Side-chain recognition between a minibinder and an Mrr domain protein

The target is a restriction endonuclease type IV Mrr domain-containing protein from Archangiaceae.

Target sequence: MTDEGRSGEYQRRVLALDHSGLLALWGHLRAGVSPPDWPGGVLLEFLILRAFQLEGAEVTWPYRVYQAGVLLEQIDGIIYFDGVSCLVESKDVTRPVDAIAIVKLKSQLLRRPRTTMGAVFNTGRFSATALSLARMLPPPDVFLWEGAEIDFALQGQRLLEGMRRKLRHAVETGFADLNLVEGRNAR

Starting binder sequence: RVDEYIELTKEEQEEIKKYLEVAEEVIKKGIEYIVKKGFGSPESPALIAILDKIQDEADILYKILEQNQ

Backbone model:
Amino acid sequence: MTDEGRSGEYQRRVLALDHSGLLALWGHLRAGVSPPDWPGGVLLEFLILRAFQLEGAEVTWPYRVYQAGVLLEQIDGIIYFDGVSCLVESKDVTRPVDAIAIVKLKSQLLRRPRTTMGAVFNTGRFSATALSLARMLPPPDVFLWEGAEIDFALQGQRLLEGMRRKLRHAVETGFADLNLVEGRNAR
Amino acid sequence: RVDEYIELTKEEQEEIKKYLEVAEEVIKKGIEYIVKKGFGSPESPALIAILDKIQDEADILYKILEQNQ
């Protein structure tokens, strides 16, 4: 089975879920237990994108760009809300997510209209280098979500609200560094 | 699908750790190169794709090591 055929199968599975079903799946992921028929690391991307969809965002998933038959880019998905477009990447790894995730997303954003933004959803932590790059490399168009923020947003169906808060913060301060659960602007 | 568990000897664990040290250095140097050259250079998408794949494989190997502690 190709990755594209397998992706379509996973998409169909989450499309059958309501909010309660997604929370159950999230609980398994947080406990470090992959449900049957979900290969390790695959569940998060579909869970996040479905959660955005349930909150009312339009979602394109998966998203692949080809040029001359060659895969140029692969992105978990794109969400659209309030006239905003956002590239979404998800990471479910045991070590802190490092700078390459930020660099990849920054490079992808250069090929899109300047009003496009990006977000990385990560069950764990980001490395200090990743945080620094997202914060300090203008424009402030890459937003980082840690596991505690994801949990907070999923529990209350506040993913879109969270994105709006992070965007507003970046507009007002010039830094894409708001953490939703610390209750304050990061320096 | 069933949980995958790969049992490693002590020697195999050390070989994987050595590989991961090299992989991390390659990724670090690659990122430094991209940042210095700029994200918009013609070679950056291909290099980023290579580094991203190396990171994905490293993440799998780190997980296997953790399972063997």

All structures and binding effects described here are computed, and none has been measured.

The starting binder serves as the first reference. Mutating Gln55 to Ile, in its second helix, is predicted to weaken binding. Gln55 lies against target Ile100, which might seem to invite a hydrophobic partner, but the mutant cannot be placed reliably on the target, so the cause remains open. Gln55 stays.

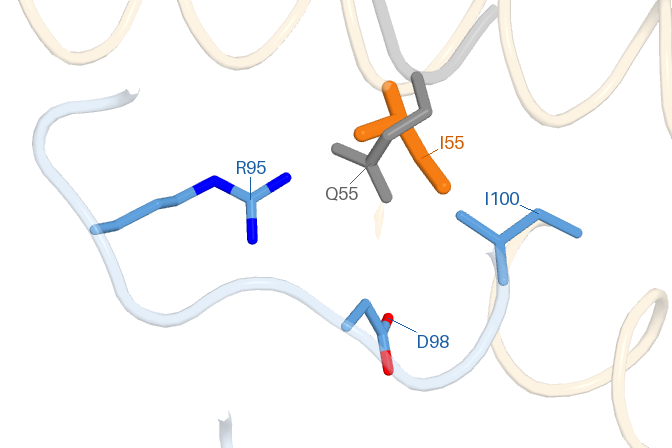
Gln55 to Ile near target Arg95, Asp98 and Ile100, with the old side chain gray, the new one orange and target residues blue. In every panel, a dashed line is a polar contact in that particular model; only those that persist from model to model count as bonds in the text.

The binder is next changed by Asp59 to Pro in the same helix, and predicted binding is impaired. Asp59 rests on target Val93, whereas the mutant has no dependable bound arrangement. Proline lacks the amide hydrogen that helical hydrogen bonding needs and may distort this segment. The reference stands.

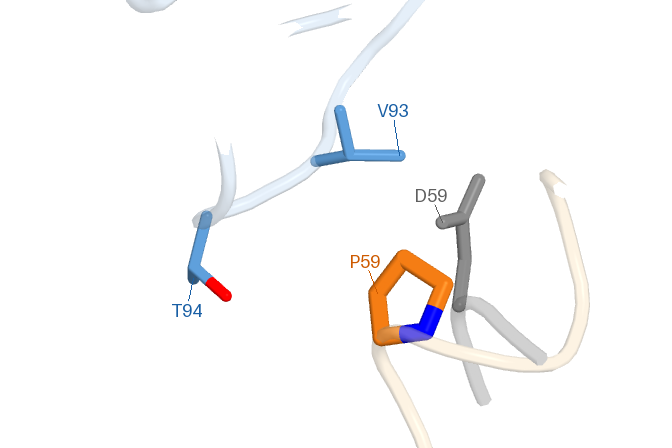
Asp59 to Pro beside target Val93 and Thr94.

Asp56 to Glu, also in the second helix, leaves the design an about equally good binder in the model. Aspartate forms a salt bridge with target Lys91, while the longer glutamate finds no lasting partner. That bridge may be dispensable, perhaps because binder Asp52 also pairs with the lysine. Asp56 is retained.

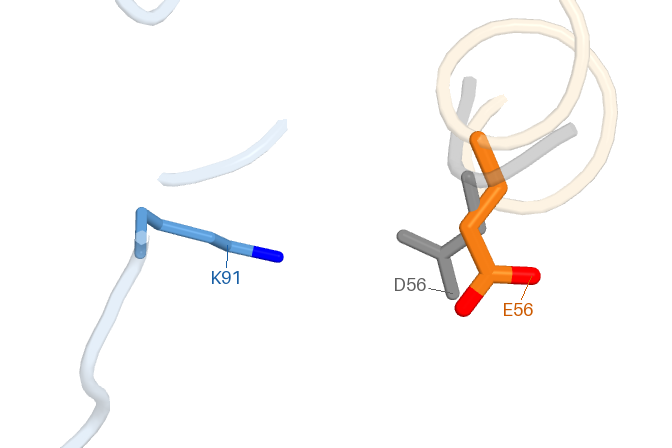
Asp56 to Glu with target Lys91.

Ile48 to Phe, within the second helix, is predicted to disfavor binding. Isoleucine fits against target Val103 and Lys104, and with phenylalanine the binder's placement becomes uncertain. The aromatic ring may be too bulky for this spot on the target helix. The mutation is set aside.

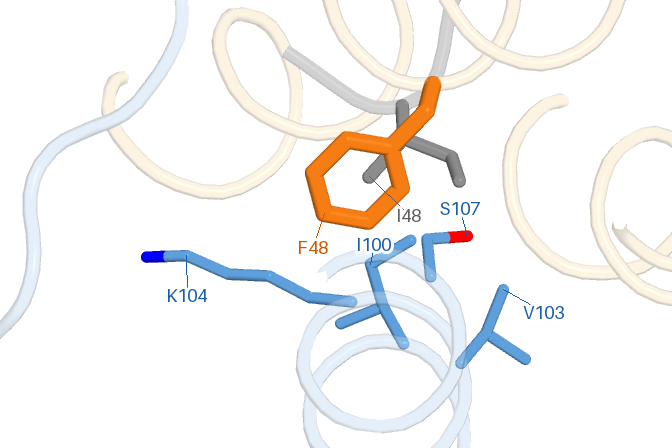
Ile48 to Phe among target Ile100, Val103, Lys104 and Ser107.

Phe39 to Leu, in the loop between the binder's helices, pushes predicted binding upward. Phenylalanine touches target Val103, Lys106 and Leu137. Leucine keeps only Lys106, and binder Ile34 also loses its contact with Val103. These losses do not explain the gain, though a smaller side chain may let the loop settle more easily. Leu39 enters the reference.

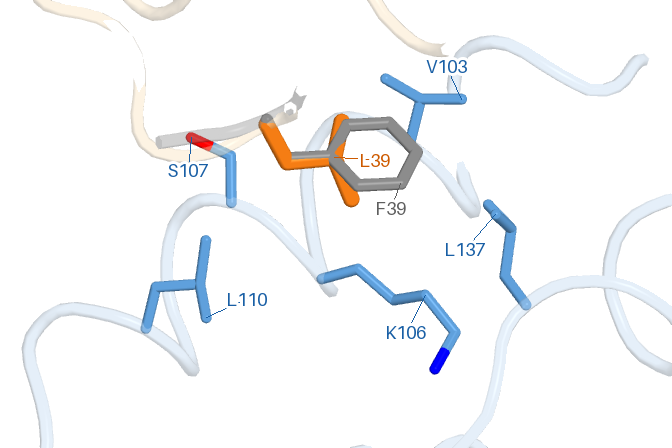
Phe39 to Leu near target Val103, Lys106 and Leu137.

The expected effect of Lys63 to Glu, in the second helix, is stronger binding. Lysine only grazes target Thr94, whereas glutamate packs against it. Binder Arg1 also gains a hydrogen bond to the backbone of target Gly32 and contacts with target Gly40 and Asp92. Reversing the charge plausibly helps this arginine settle against the target's loops. Glu63 is carried forward.

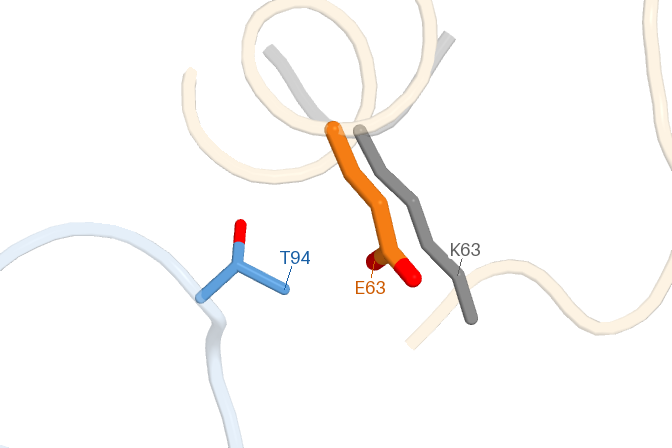
Lys63 to Glu beside target Thr94.

The next step changes Pro45 to Ile, early in the second helix, with no net effect on computed binding. A glancing contact with target Arg111 becomes firmer, and binder Leu39 gains packing and a backbone hydrogen bond with target Ser107. Binder Arg1 loses its hydrogen bond to target Gly32, so the changes may offset each other. Pro45 stays.

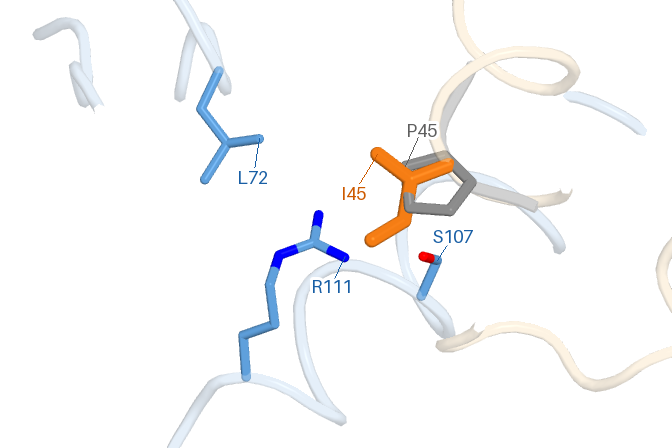
Pro45 to Ile with target Leu72, Ser107 and Arg111.

Gly40 to Trp, in the connecting loop, leaves a far weaker predicted binder. Tryptophan lies against target Leu110, which glycine scarcely reaches. Binder Arg1 gains a backbone hydrogen bond with target Asp92 but loses its bond to Gly32 and its packing on Val93. The loop may need a conformation that only glycine adopts easily, and the binder keeps Gly40.

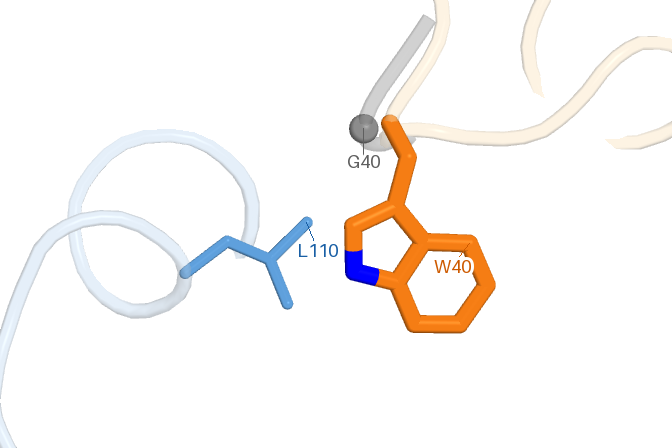
Gly40 to Trp beside target Leu110.

Arg1 to Met, at the binder's amino terminus, disfavors binding in the model. Arginine forms a salt bridge with target Asp92, hydrogen bonds to the Gly32 backbone, and lies along target Gly40, Gly41, Val93 and Thr94. Uncharged methionine holds no persistent contact, suggesting that polar interactions anchor the terminus. The reference is unchanged.

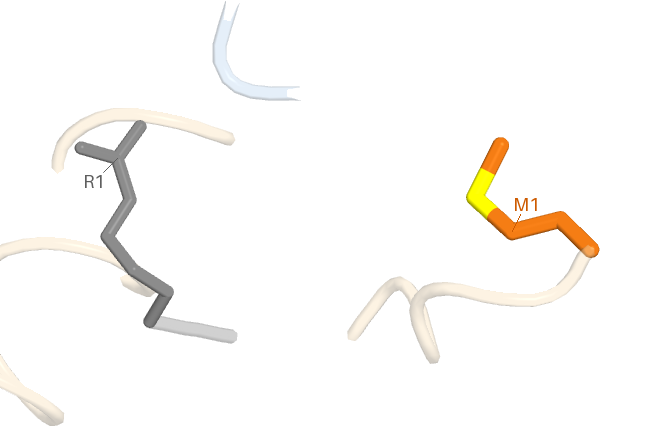
Arg1 to Met, with the old binder laid onto the new pose and no target residue close enough to draw.

Arg1 to Tyr pushes expected binding downward. In place of arginine's network, tyrosine merely brushes target Gly40. Neither replacement can pair with the charge of target Asp92, which may account for both results. Arg1 remains.

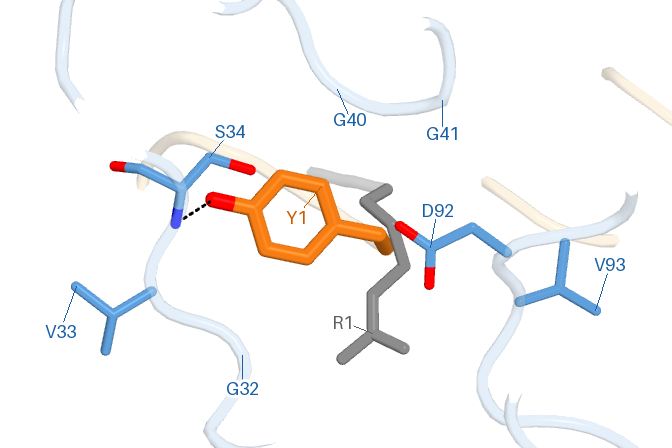
Arg1 to Tyr near target Gly32, Gly40, Asp92 and Val93.

The predicted effect of Glu63 to Leu is much weaker binding. Leucine gives up glutamate's contact with target Thr94, while binder Arg1 loses its hydrogen bond to target Gly32 and its packing on Val93 and Thr94. Since lysine also fares worse than glutamate, a negative charge here probably helps position Arg1. Glu63 is retained.

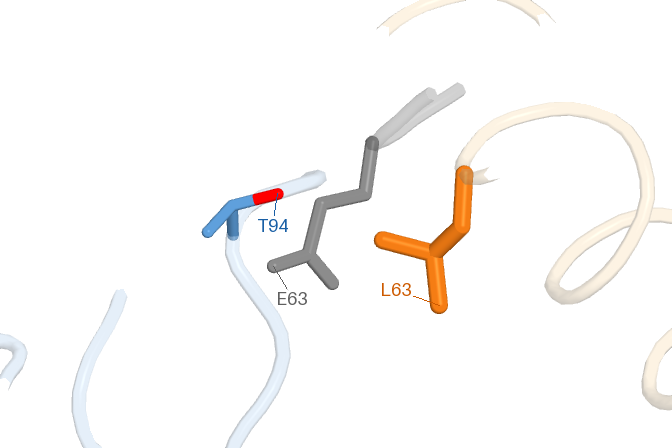
Glu63 to Leu beside target Thr94.

When the binder is changed by Ile48 to Asn, a large predicted impairment follows. Isoleucine's packing on target Val103 and Lys104 gives way to a complex too uncertain to interpret. Taken with the phenylalanine result, this suggests that the site needs both hydrophobic character and moderate size. Ile48 stays.

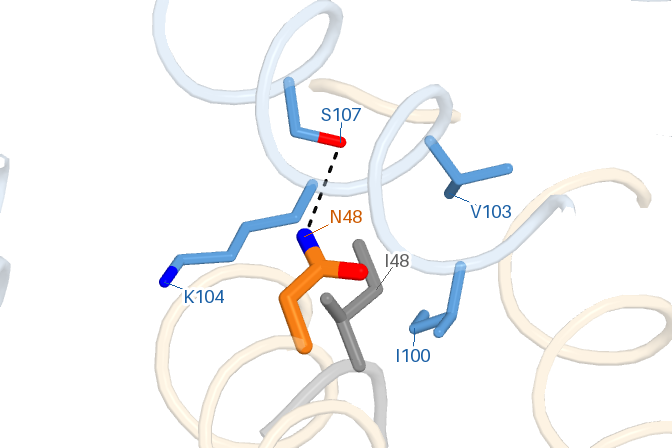
Ile48 to Asn among target Ile100, Val103, Lys104 and Ser107.

Val35 to Leu, in the first helix, leaves the design a far stronger binder in the model. Valine has no sustained contact, whereas leucine just reaches target Leu133 and Leu137. Binder Arg1 loses its hydrogen bond to target Gly32. Such light contacts hardly explain so large a gain, and leucine's greater preference for helices may contribute. Leu35 joins the reference.

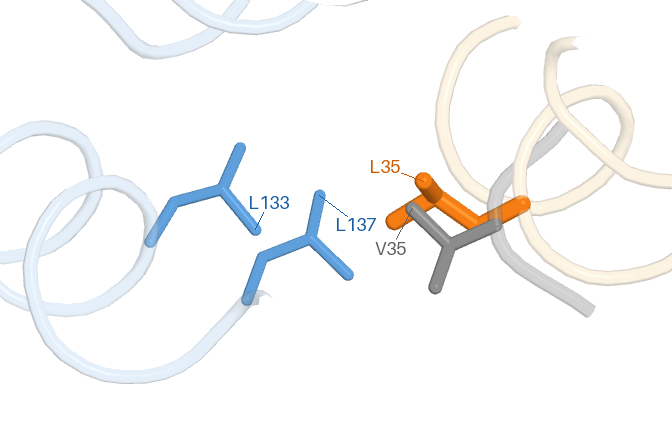
Val35 to Leu near target Leu133 and Leu137.

Glu66 to Asp, near the end of the second helix, has a roughly neutral influence on predicted binding. Glutamate hydrogen bonds to target Thr94, while the shorter aspartate only skims Thr94 and Arg95. The bond seems to add little, perhaps because water competes for it. Glu66 is kept.

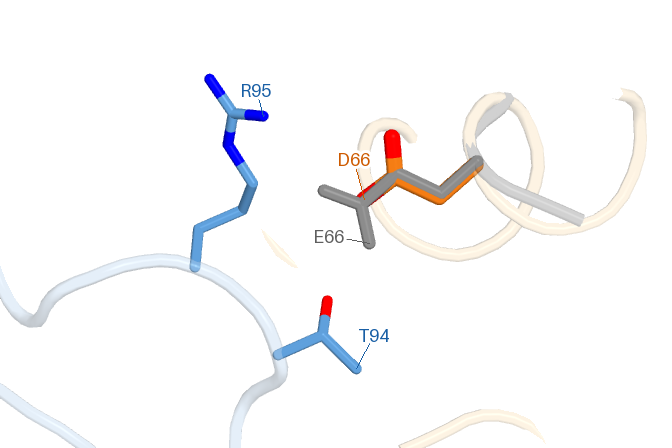
Glu66 to Asp beside target Thr94 and Arg95.

Asp59 to Thr pushes computed binding sharply downward. Threonine still rests on target Val93, and binder Glu66 gains a salt bridge with target Arg95. However, binder Arg1 and Ile31 lose their contacts with target Val93 and Val103, respectively. Branched threonine, like proline, may disturb how the helix sits. Asp59 remains.

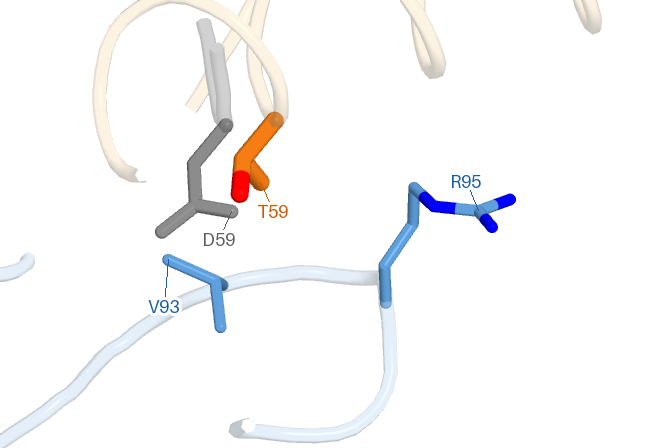
Asp59 to Thr with target Val93 and Arg95.

Asp52 to Ser, in the second helix, is expected to weaken binding. Aspartate forms salt bridges with target Lys91 and Lys104, despite lying near the like charge of target Glu89. Serine makes only faint contact with Ile100 and Lys104, and losing the bridges apparently outweighs any relief from repulsion. Asp52 stays.

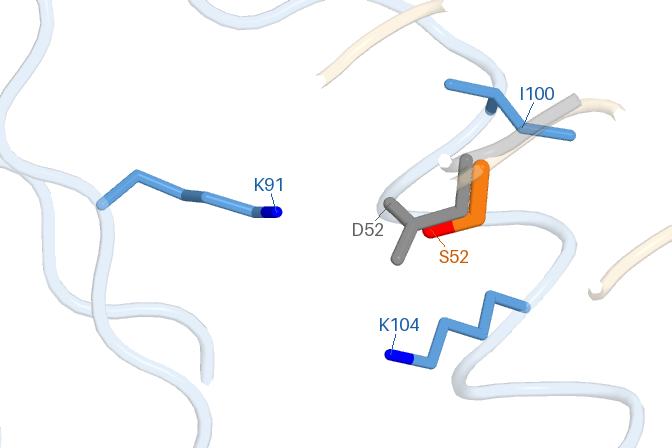
Asp52 to Ser among target Lys91, Ile100 and Lys104.

The best design in the series combines Val35 to Leu, Phe39 to Leu and Lys63 to Glu. Its interface is modelled with confidence, and it is predicted to bind far better than the starting binder.

Final binder sequence: RVDEYIELTKEEQEEIKKYLEVAEEVIKKGIEYILKKGLGSPESPALIAILDKIQDEADILYEILEQNQ

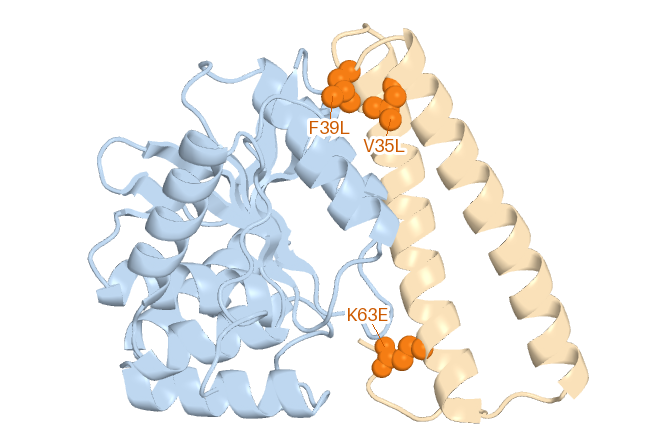
The whole final complex, with the target pale blue, the binder pale orange and side chains that differ from the start as orange spheres.

The predictions favor a binder that covers target Ala99, Ile100 and Val103 with aliphatic side chains, here Ile31, Ile48 and Leu51, of which only Ile48 is tested by mutation. Around this patch they prefer leucine at binder positions 35 and 39, glycine at 40, glutamine at 55 and aspartate at 59. They also favor complementary charges, with binder Asp52 between target Lys91 and Lys104, and binder Arg1 against target Asp92, apparently supported by binder Glu63. Binder positions 45, 56 and 66 tolerate the replacements tried.

The changes to avoid, on these predictions, are an aromatic or polar residue at 48, bulk at 40, isoleucine at 55, proline or threonine at 59, and loss of the charge at 1, 52 or 63.